# Designing an antibody Fv against jhp_0447

The target is the uncharacterized protein jhp_0447 from Helicobacter pylori.

Target sequence: MPSDLEKPTIIYPCVWDYRVIMTTNDTSVLKELLETYQRPFKLELKNTSKNAKFYSFNVSMEVSNEAERNEIFQKISQLEVVAHAL

Starting Fv, numbered sequentially along each chain: VH: EVQLVQSGAEVKKPGESLKISCKGSGYDFDRVIIGWVRQMPGKGLEWMGMIDFLEDDIRYSPSFQGQVTISADKSITTAYLQWSSLKASDTAMYYCARLDFGSGIHGFGPWGQGTLVTVSS VL: DIVMTQTPLSSPVTLGQPASISCRSSQSFPEEVAKKYFSWLQQRPGQPPRLLIYKVSNRFSGVPDRFSGSGAGTDFTLKISRVEAEDVGVYYCMQEFQGLATFGGGTKVEIK

Modelled complex:
């Protein structure tokens, strides 16, 4: 759960969690993208929809500032296998 | 054909609690995101937050963080918006809206009919 | 947070004439990102909002072809080629980014 802060100030660098909903359980394209940042990340399958049509992953990775956080989100979102990202 | 049905209008006093509902039907809720939107009288739309029914992932707008609680009951395909202590400034129309990430439509629709909440002494 | 600046605030239009509504985002979106997260809503008087345009330019089911959307980067446009009486209402641009949605301030379309 988020903290009680009304307007949280994010202190960078920090570990950020992205939610990535994919149409496949094959993580190779997502991993290849994340590896371009040359830093540790954690990629975890959190849930699978009924009939296994959608796979929800958590991506944890250090981000250096807001611009980088948003850039990573946009690059993840552009992947064809990504139905939705949060 | 798919509809979101919200609970009825509420008249409350400051300091009272309230939980309003948004019930969907006719689809798989485990690929659905429900968002909550406030519209104060005569004003525009304000995003409050959302819940992802696949993982119960809840995201709040910063202005509403700590002010409301979003939750769901998947067994009855219902999302909730809840206040522990209402303020007069909470007087507004509240809408829910659905995103189905399995539909190929990347937009929030349909919308519920709205729940008018009036908070006055 | 992303800010959506919508102009004009009010658009009085003669029946049958075009209307054009602009929405500017404080953050630039590549076309493929905008196609996942950018939409337009219509709110007729006394009604809930309804999805009008999704994926920047796709009309939602039941939306007449006089409505069209376009844009990328920071600038997005909704056009009504010939305004009809039922088009009266407030139009909002909307986008979602990392689970946070933002609306433009609204444009009231009215018949003069």
């Amino acid at each position: 759960m988020p903290s009680d802060l009304e307007k949280p100030t994010i202190i960078y660098p920090c570990v950020w969690d992205y939610r990535v909903i994919m149409t496949t359980n094959d993580t190779s394209v997502l991993k290849e993208l994340l590896e371009t940042y040359q830093r540790p990340f954690k990629l975890e399958l959190k849930n699978t929809s009924k009939n296994a049509k959608f796979y929800s992953f958590n991506v944890s990775m250090e981000v250096s500032n807001e611009a980088e956080r948003n850039e990573i989100f946009q690059k993840i979102s552009q992947l064809e296998v990504v139905a939705h990202a949060l | 054909e798919v509809q979101l049905v919200q609970s009825g209008a509420e008249v409350k006093k400051p300091g009272e609690s309230l939980k309003i509902s948004c019930k969907g039907s006719g689809y798989d809720f485990d690929r659905v995101i429900i968002g909550w939107v406030r519209q104060m009288p005569g004003k525009g739309l304000e995003w409050m937050g959302m819940i992802d029914f696949l993982e119960d992932d809840i995201r709040y707008s910063p202005s509403f963080q700590g002010q409301v609680t979003i939750s769901a009951d998947k067994s009855i395909t219902t999302a909730y918006l809840q206040w522990s202590s209402l303020k007069a400034s909470d007087t507004a129309m509240y809408y829910c809206a659905r995103l189905d990430f399995g539909s190929g439509i990347h937009g929030f629709g349909p919308w519920g009919q709205g729940t008018l909440v009036t908070v006055s002494s | 947070d992303i800010v959506m600046t919508q102009t004009p605030l009010s658009s009085p239009v003669t029946l049958g004439q075009p209307a054009s509504i602009s929405c500017r985002s404080s953050q630039s979106f590549p076309e493929e990102v905008a196609k996942k997260y950018f939409s337009w809503l219509q709110q007729r008087p006394g009604q809930p909002p309804r999805l009008l345009i999704y994926k920047v330019s796709n009309r939602f089911s039941g939306v007449p072809d006089r409505f069209s959307g376009s844009g990328a980067g920071t600038d997005f446009t909704l056009k009504i080629s010939r305004v009809e009486a039922e088009d009266v209402g407030v139009y909002y641009c909307m986008q979602e980014f990392q689970g946070l949605a933002t609306f433009g301030g609204g444009t009231k379309v009215e018949i003069k």

All structures and binding outcomes here are computed predictions, untested by experiment.

1. If I introduce VH E55D + VL V33Y, does binding go down? Result: No, predicted binding goes up, and this becomes the running best. In CDR-H2, the shorter Asp55 leaves target Lys46, keeps its hydrogen bond to Ser56 and gains a salt bridge with Arg19. In CDR-L1, Tyr33 lies against target helix residues Phe73, Gln74 and Ser77, whereas valine met Gln74 and Gln78. Charge pairing, broader packing or both may be responsible.

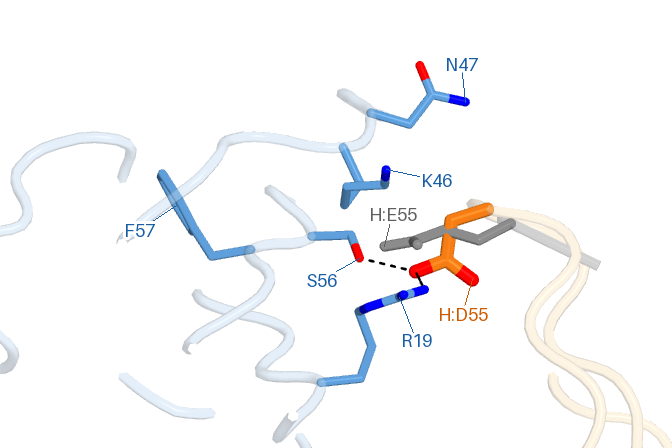
VH E55D near target Arg19, Lys46 and Ser56, with the old side chain gray, the new one orange and target residues blue. In every panel, a dashed line is a polar contact in that particular model; the text counts only contacts that most of the models share.

2. Does the VH F101V + VL P30L + VL Y33N variant hold onto the target as well as before? Result: No, it is predicted to hold slightly less well, and is dropped. In CDR-H3, Val101 loses target Phe54. VL Asn33 hydrogen-bonds to target Gln74 and Ser77 but leaves Phe73, while VL Leu30 reaches target Gln78. The new contacts may not repay the lost aromatic packing.

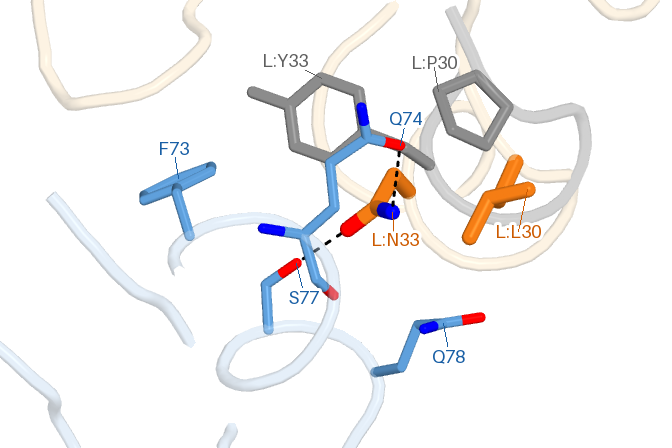
VL P30L + VL Y33N beside target Phe73, Gln74, Ser77 and Gln78.

3. Should I prioritize VH D52F + VH H106M + VL F97I when choosing binders to make? Result: No particular reason; predicted binding is about unchanged, so the running best stands. VH Phe52 rests on target Ile21 and Leu86, which aspartate only grazed. VH Met106 trades a hydrogen bond to target Ala83's backbone for contact with His84. In CDR-L3, Ile97 keeps target Phe73 but loses Asn70 and Gln74. Gains and losses may cancel.

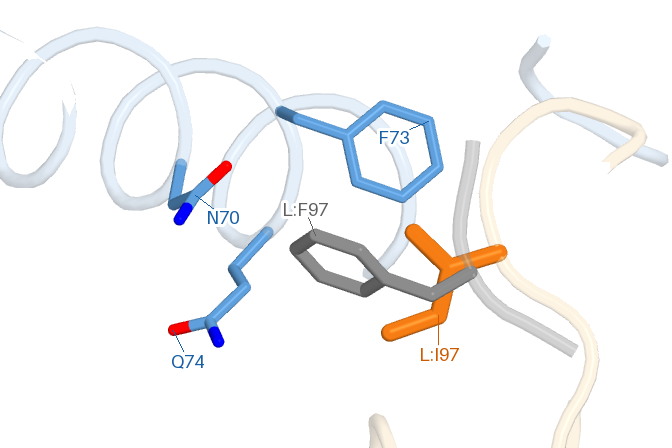
VL F97I beside target Asn70, Phe73 and Gln74.

4. Does VH G102S + VL E32A + VL Q98F compromise recognition of the target? Result: No, modelled recognition is essentially unaffected, and the changes are not kept. In CDR-L3, Phe98 gives up a hydrogen bond to target Asn70 and nestles among Trp16, Tyr18, Arg69, Asn70 and Phe73. VH Ser102 meets target Phe54, and VL Ala32 still touches target Gln78. The contacts do not explain why extra packing brings no gain.

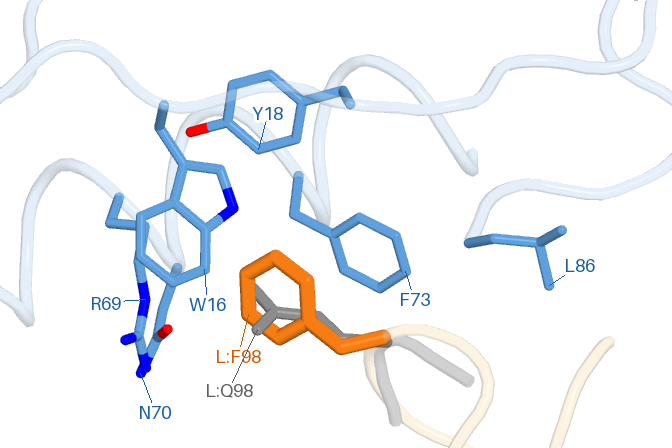
VL Q98F among target Trp16, Tyr18, Arg69, Asn70 and Phe73.

5. If VH D28Q + VH I33V went into the binder, would the complex be more or less stable? Result: Less stable in the prediction, so both are discarded. In CDR-H1, neutral Gln28 replaces a salt bridge to target Lys50 with a hydrogen bond to Asn51. The smaller VH Val33 scarcely reaches target His84. Either loss could matter.

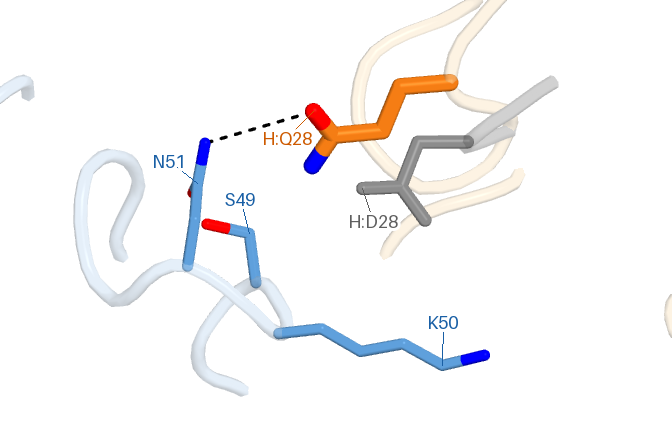
VH D28Q near target Ser49, Lys50 and Asn51.

6. If I introduce VL K36Y, does binding go down? Result: No, predicted binding holds steady, and lysine stays. In CDR-L1, Lys36 hydrogen-bonds to the target backbone at Ser77 and Val82, whereas tyrosine makes no lasting contact. The salt bridge from VH Asp28 to target Lys50 also disappears. These bonds may be dispensable, or offset by new ones such as VL Gln98's to target Arg69.

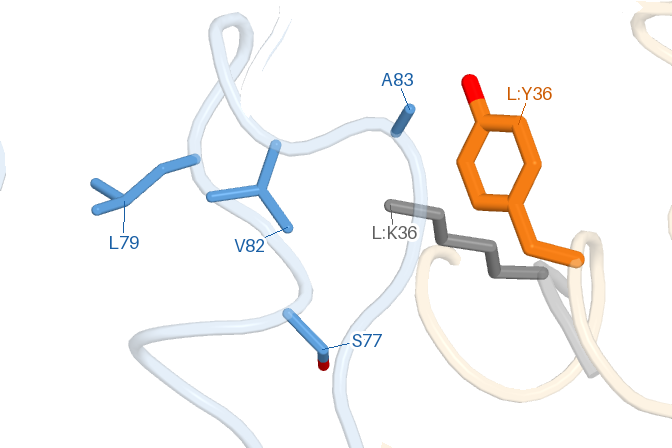
VL K36Y near target Ser77, Leu79 and Val82.

7. Does the VH L99S + VL Y33T variant hold onto the target as well as the running best? Result: No, it is expected to hold less well, and is set aside. In CDR-H3, Ser99 loses leucine's packing against target His84. VL Thr33 only brushes the target helix that tyrosine covered. Both small, polar replacements probably leave gaps.

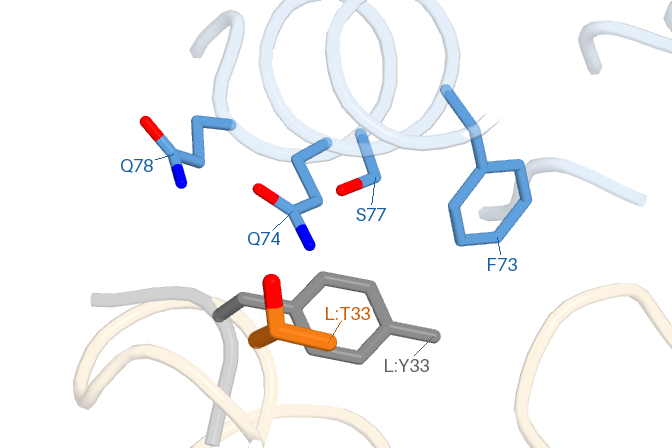
VL Y33T beside target Phe73, Gln74, Ser77 and Gln78.

8. Should I prioritize VH I33M + VH D52I + VL K36H? Result: No, deprioritize it; predicted binding falls, and the running best stands. VH Met33 keeps target His84, VH Ile52 settles against target Ile21 and Leu86, and VL His36 swaps lysine's backbone bonds for one to target Gln78. Elsewhere, VH Asp55 stops packing against target Arg19. The contacts single out no cause.

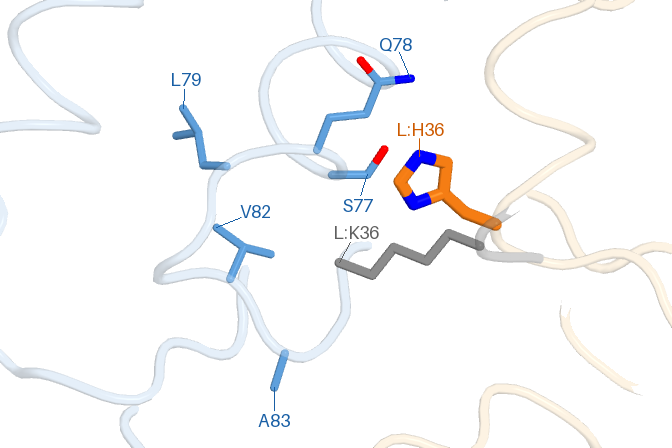
VL K36H near target Ser77, Gln78 and Val82.

9. Does VL Q98M compromise recognition of the target? Result: No, predicted recognition improves, giving a new running best. VL Met98 loses glutamine's hydrogen bond to target Asn70, keeps Phe73, and adds Trp16, Tyr18 and Arg69. A flexible, nonpolar chain seems to suit this largely aromatic patch. Phenylalanine reaches it without benefit in step 4, perhaps because of its rigidity or the accompanying changes.

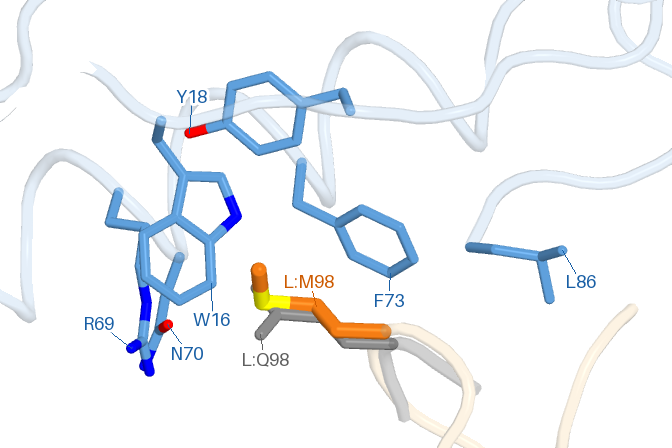
VL Q98M among target Trp16, Tyr18, Arg69 and Phe73.

10. With VH G102D + VL P30D, would the complex be more or less stable? Result: About equally stable, as modelled, so the running best stays. In CDR-H3, Asp102 forms a salt bridge with target Lys53. In CDR-L1, Asp30 keeps proline's contact with target Gln74, pairs with Lys75, and hydrogen-bonds to Gln74 and Gln78. The cost of stripping water from these charges may offset the new bonds.

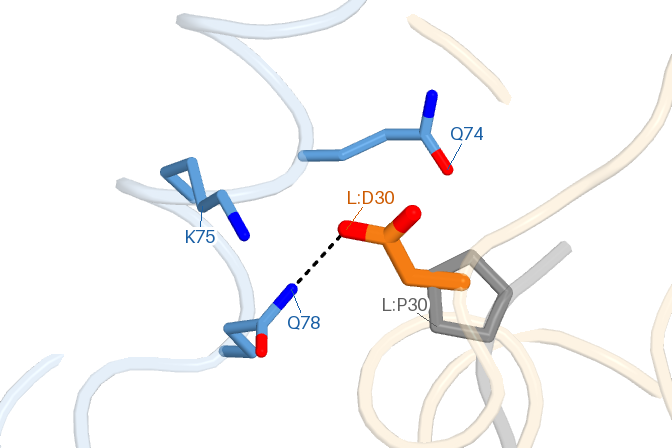
VL P30D beside target Gln74, Lys75 and Gln78.

11. If I introduce VH R31Y + VH G102D + VL P30D, does binding go down? Result: No, computed binding goes up, and all three carry forward. Only VH R31Y distinguishes this from step 10, so it earns the credit, at least alongside these aspartates. In CDR-H1, Tyr31 keeps arginine's contact with target Phe54 and adds Ile21. It probably suits that nonpolar surface, and may relieve the repulsion between VH Arg31 and target Lys53 in step 10's variant. VL Asp30 repeats its bonds, while VH Asp102 now merely grazes target Phe54.

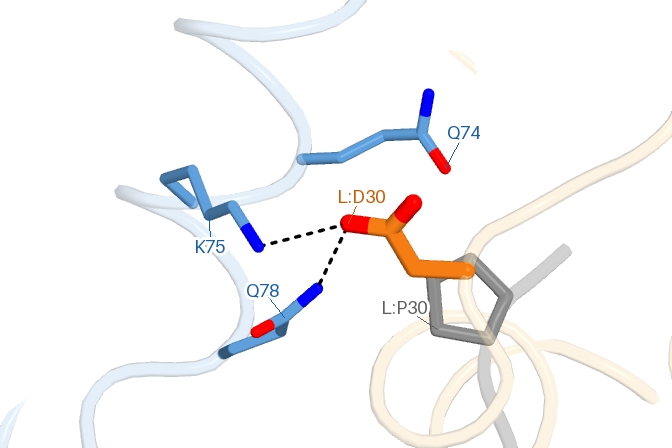
VL P30D with target Gln74, Lys75 and Gln78.

12. Does the VH D30E + VH H106I variant hold onto the target as well as before? Result: No, its predicted hold is slightly weaker, and neither change is kept. VH Asp30 hydrogen-bonds along the target loop at Ser49, Lys50, Asn51 and Lys53; the longer glutamate retains only the Lys50 bond. VH Ile106 loses histidine's contact with target His84. Either could explain the dip.

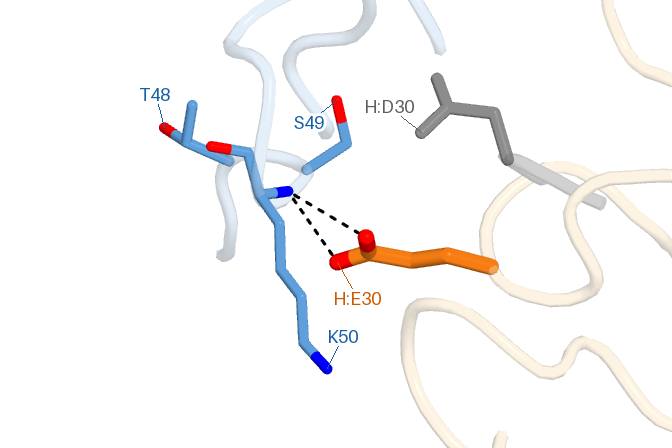
VH D30E near target Thr48, Ser49 and Lys50, with the old binder overlaid on the new pose.

13. Should I prioritize VH D52S + VH H106G + VL M98Q? Result: No particular reason; expected binding is about the same, so nothing carries forward. VH Ser52 loses the salt bridge that aspartate now makes with target Arg19, and VH Gly106 leaves target His84. VL Gln98 regains target Asn70 but gives up Trp16 and Arg69. The contacts leave this tolerance unexplained, and methionine's advantage may depend on context.

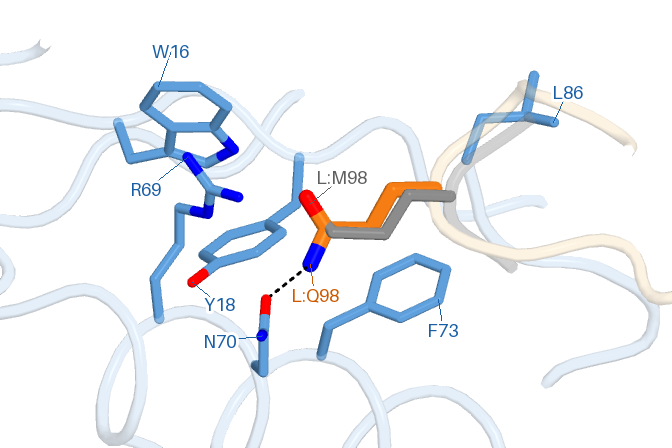
VL M98Q among target Trp16, Arg69, Asn70 and Phe73.

14. Does VL E32G compromise recognition of the target? Result: No, predicted recognition is essentially unaffected, and glutamate stays. In CDR-L1, Glu32 leans on target Gln78, which glycine hardly reaches. That contact seems to matter little, consistent with alanine in step 4.

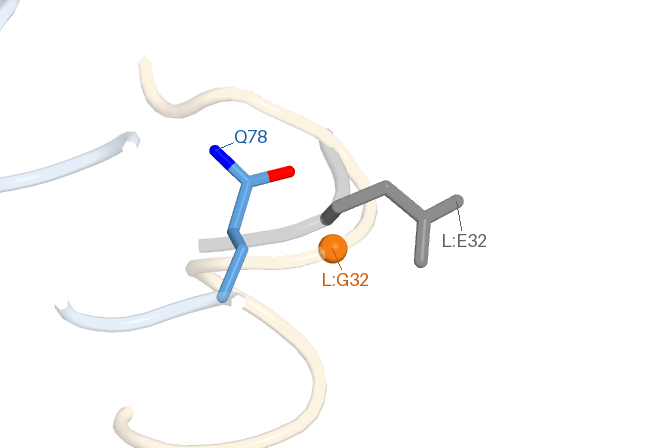
VL E32G beside target Gln78.

The overall best design comes from step 11 and carries VH R31Y + VH E55D + VH G102D + VL P30D + VL V33Y + VL Q98M. It is predicted to bind far better than the starting Fv, with a confidently modelled interface.

Final sequence: VH: EVQLVQSGAEVKKPGESLKISCKGSGYDFDYVIIGWVRQMPGKGLEWMGMIDFLDDDIRYSPSFQGQVTISADKSITTAYLQWSSLKASDTAMYYCARLDFDSGIHGFGPWGQGTLVTVSS VL: DIVMTQTPLSSPVTLGQPASISCRSSQSFDEEYAKKYFSWLQQRPGQPPRLLIYKVSNRFSGVPDRFSGSGAGTDFTLKISRVEAEDVGVYYCMQEFMGLATFGGGTKVEIK

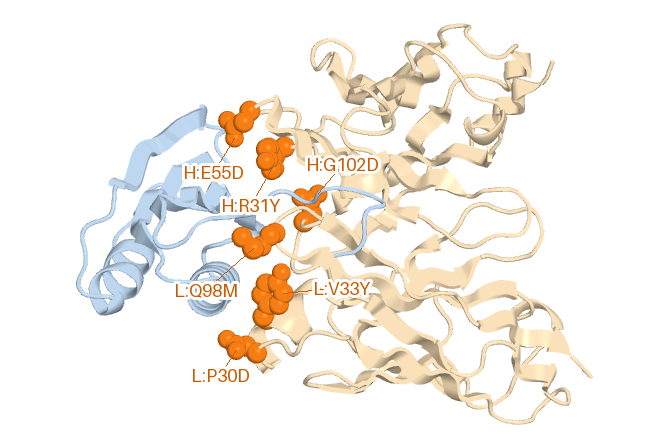
The final complex, with the target pale blue, the binder pale orange and side chains that differ from the start as orange spheres.

The predictions favor substantial side chains on this target's nonpolar patches. The clearest cases are tyrosine at VH 31, against target Ile21 and Phe54, and methionine at VL 98, against target Trp16 and Phe73. Combined changes also support tyrosine at VL 33 on the target helix, VH Ile33 and Leu99 around target His84, and short acids at VH 55 and VH 30, facing target Arg19 and the Ser49 loop respectively. VL 32 and VL 36 appear tolerant. The predictions argue against shrinking VH Ile33, Leu99 and Phe101 or VL Tyr33, though none is reduced on its own, and against relying on extra salt bridges alone.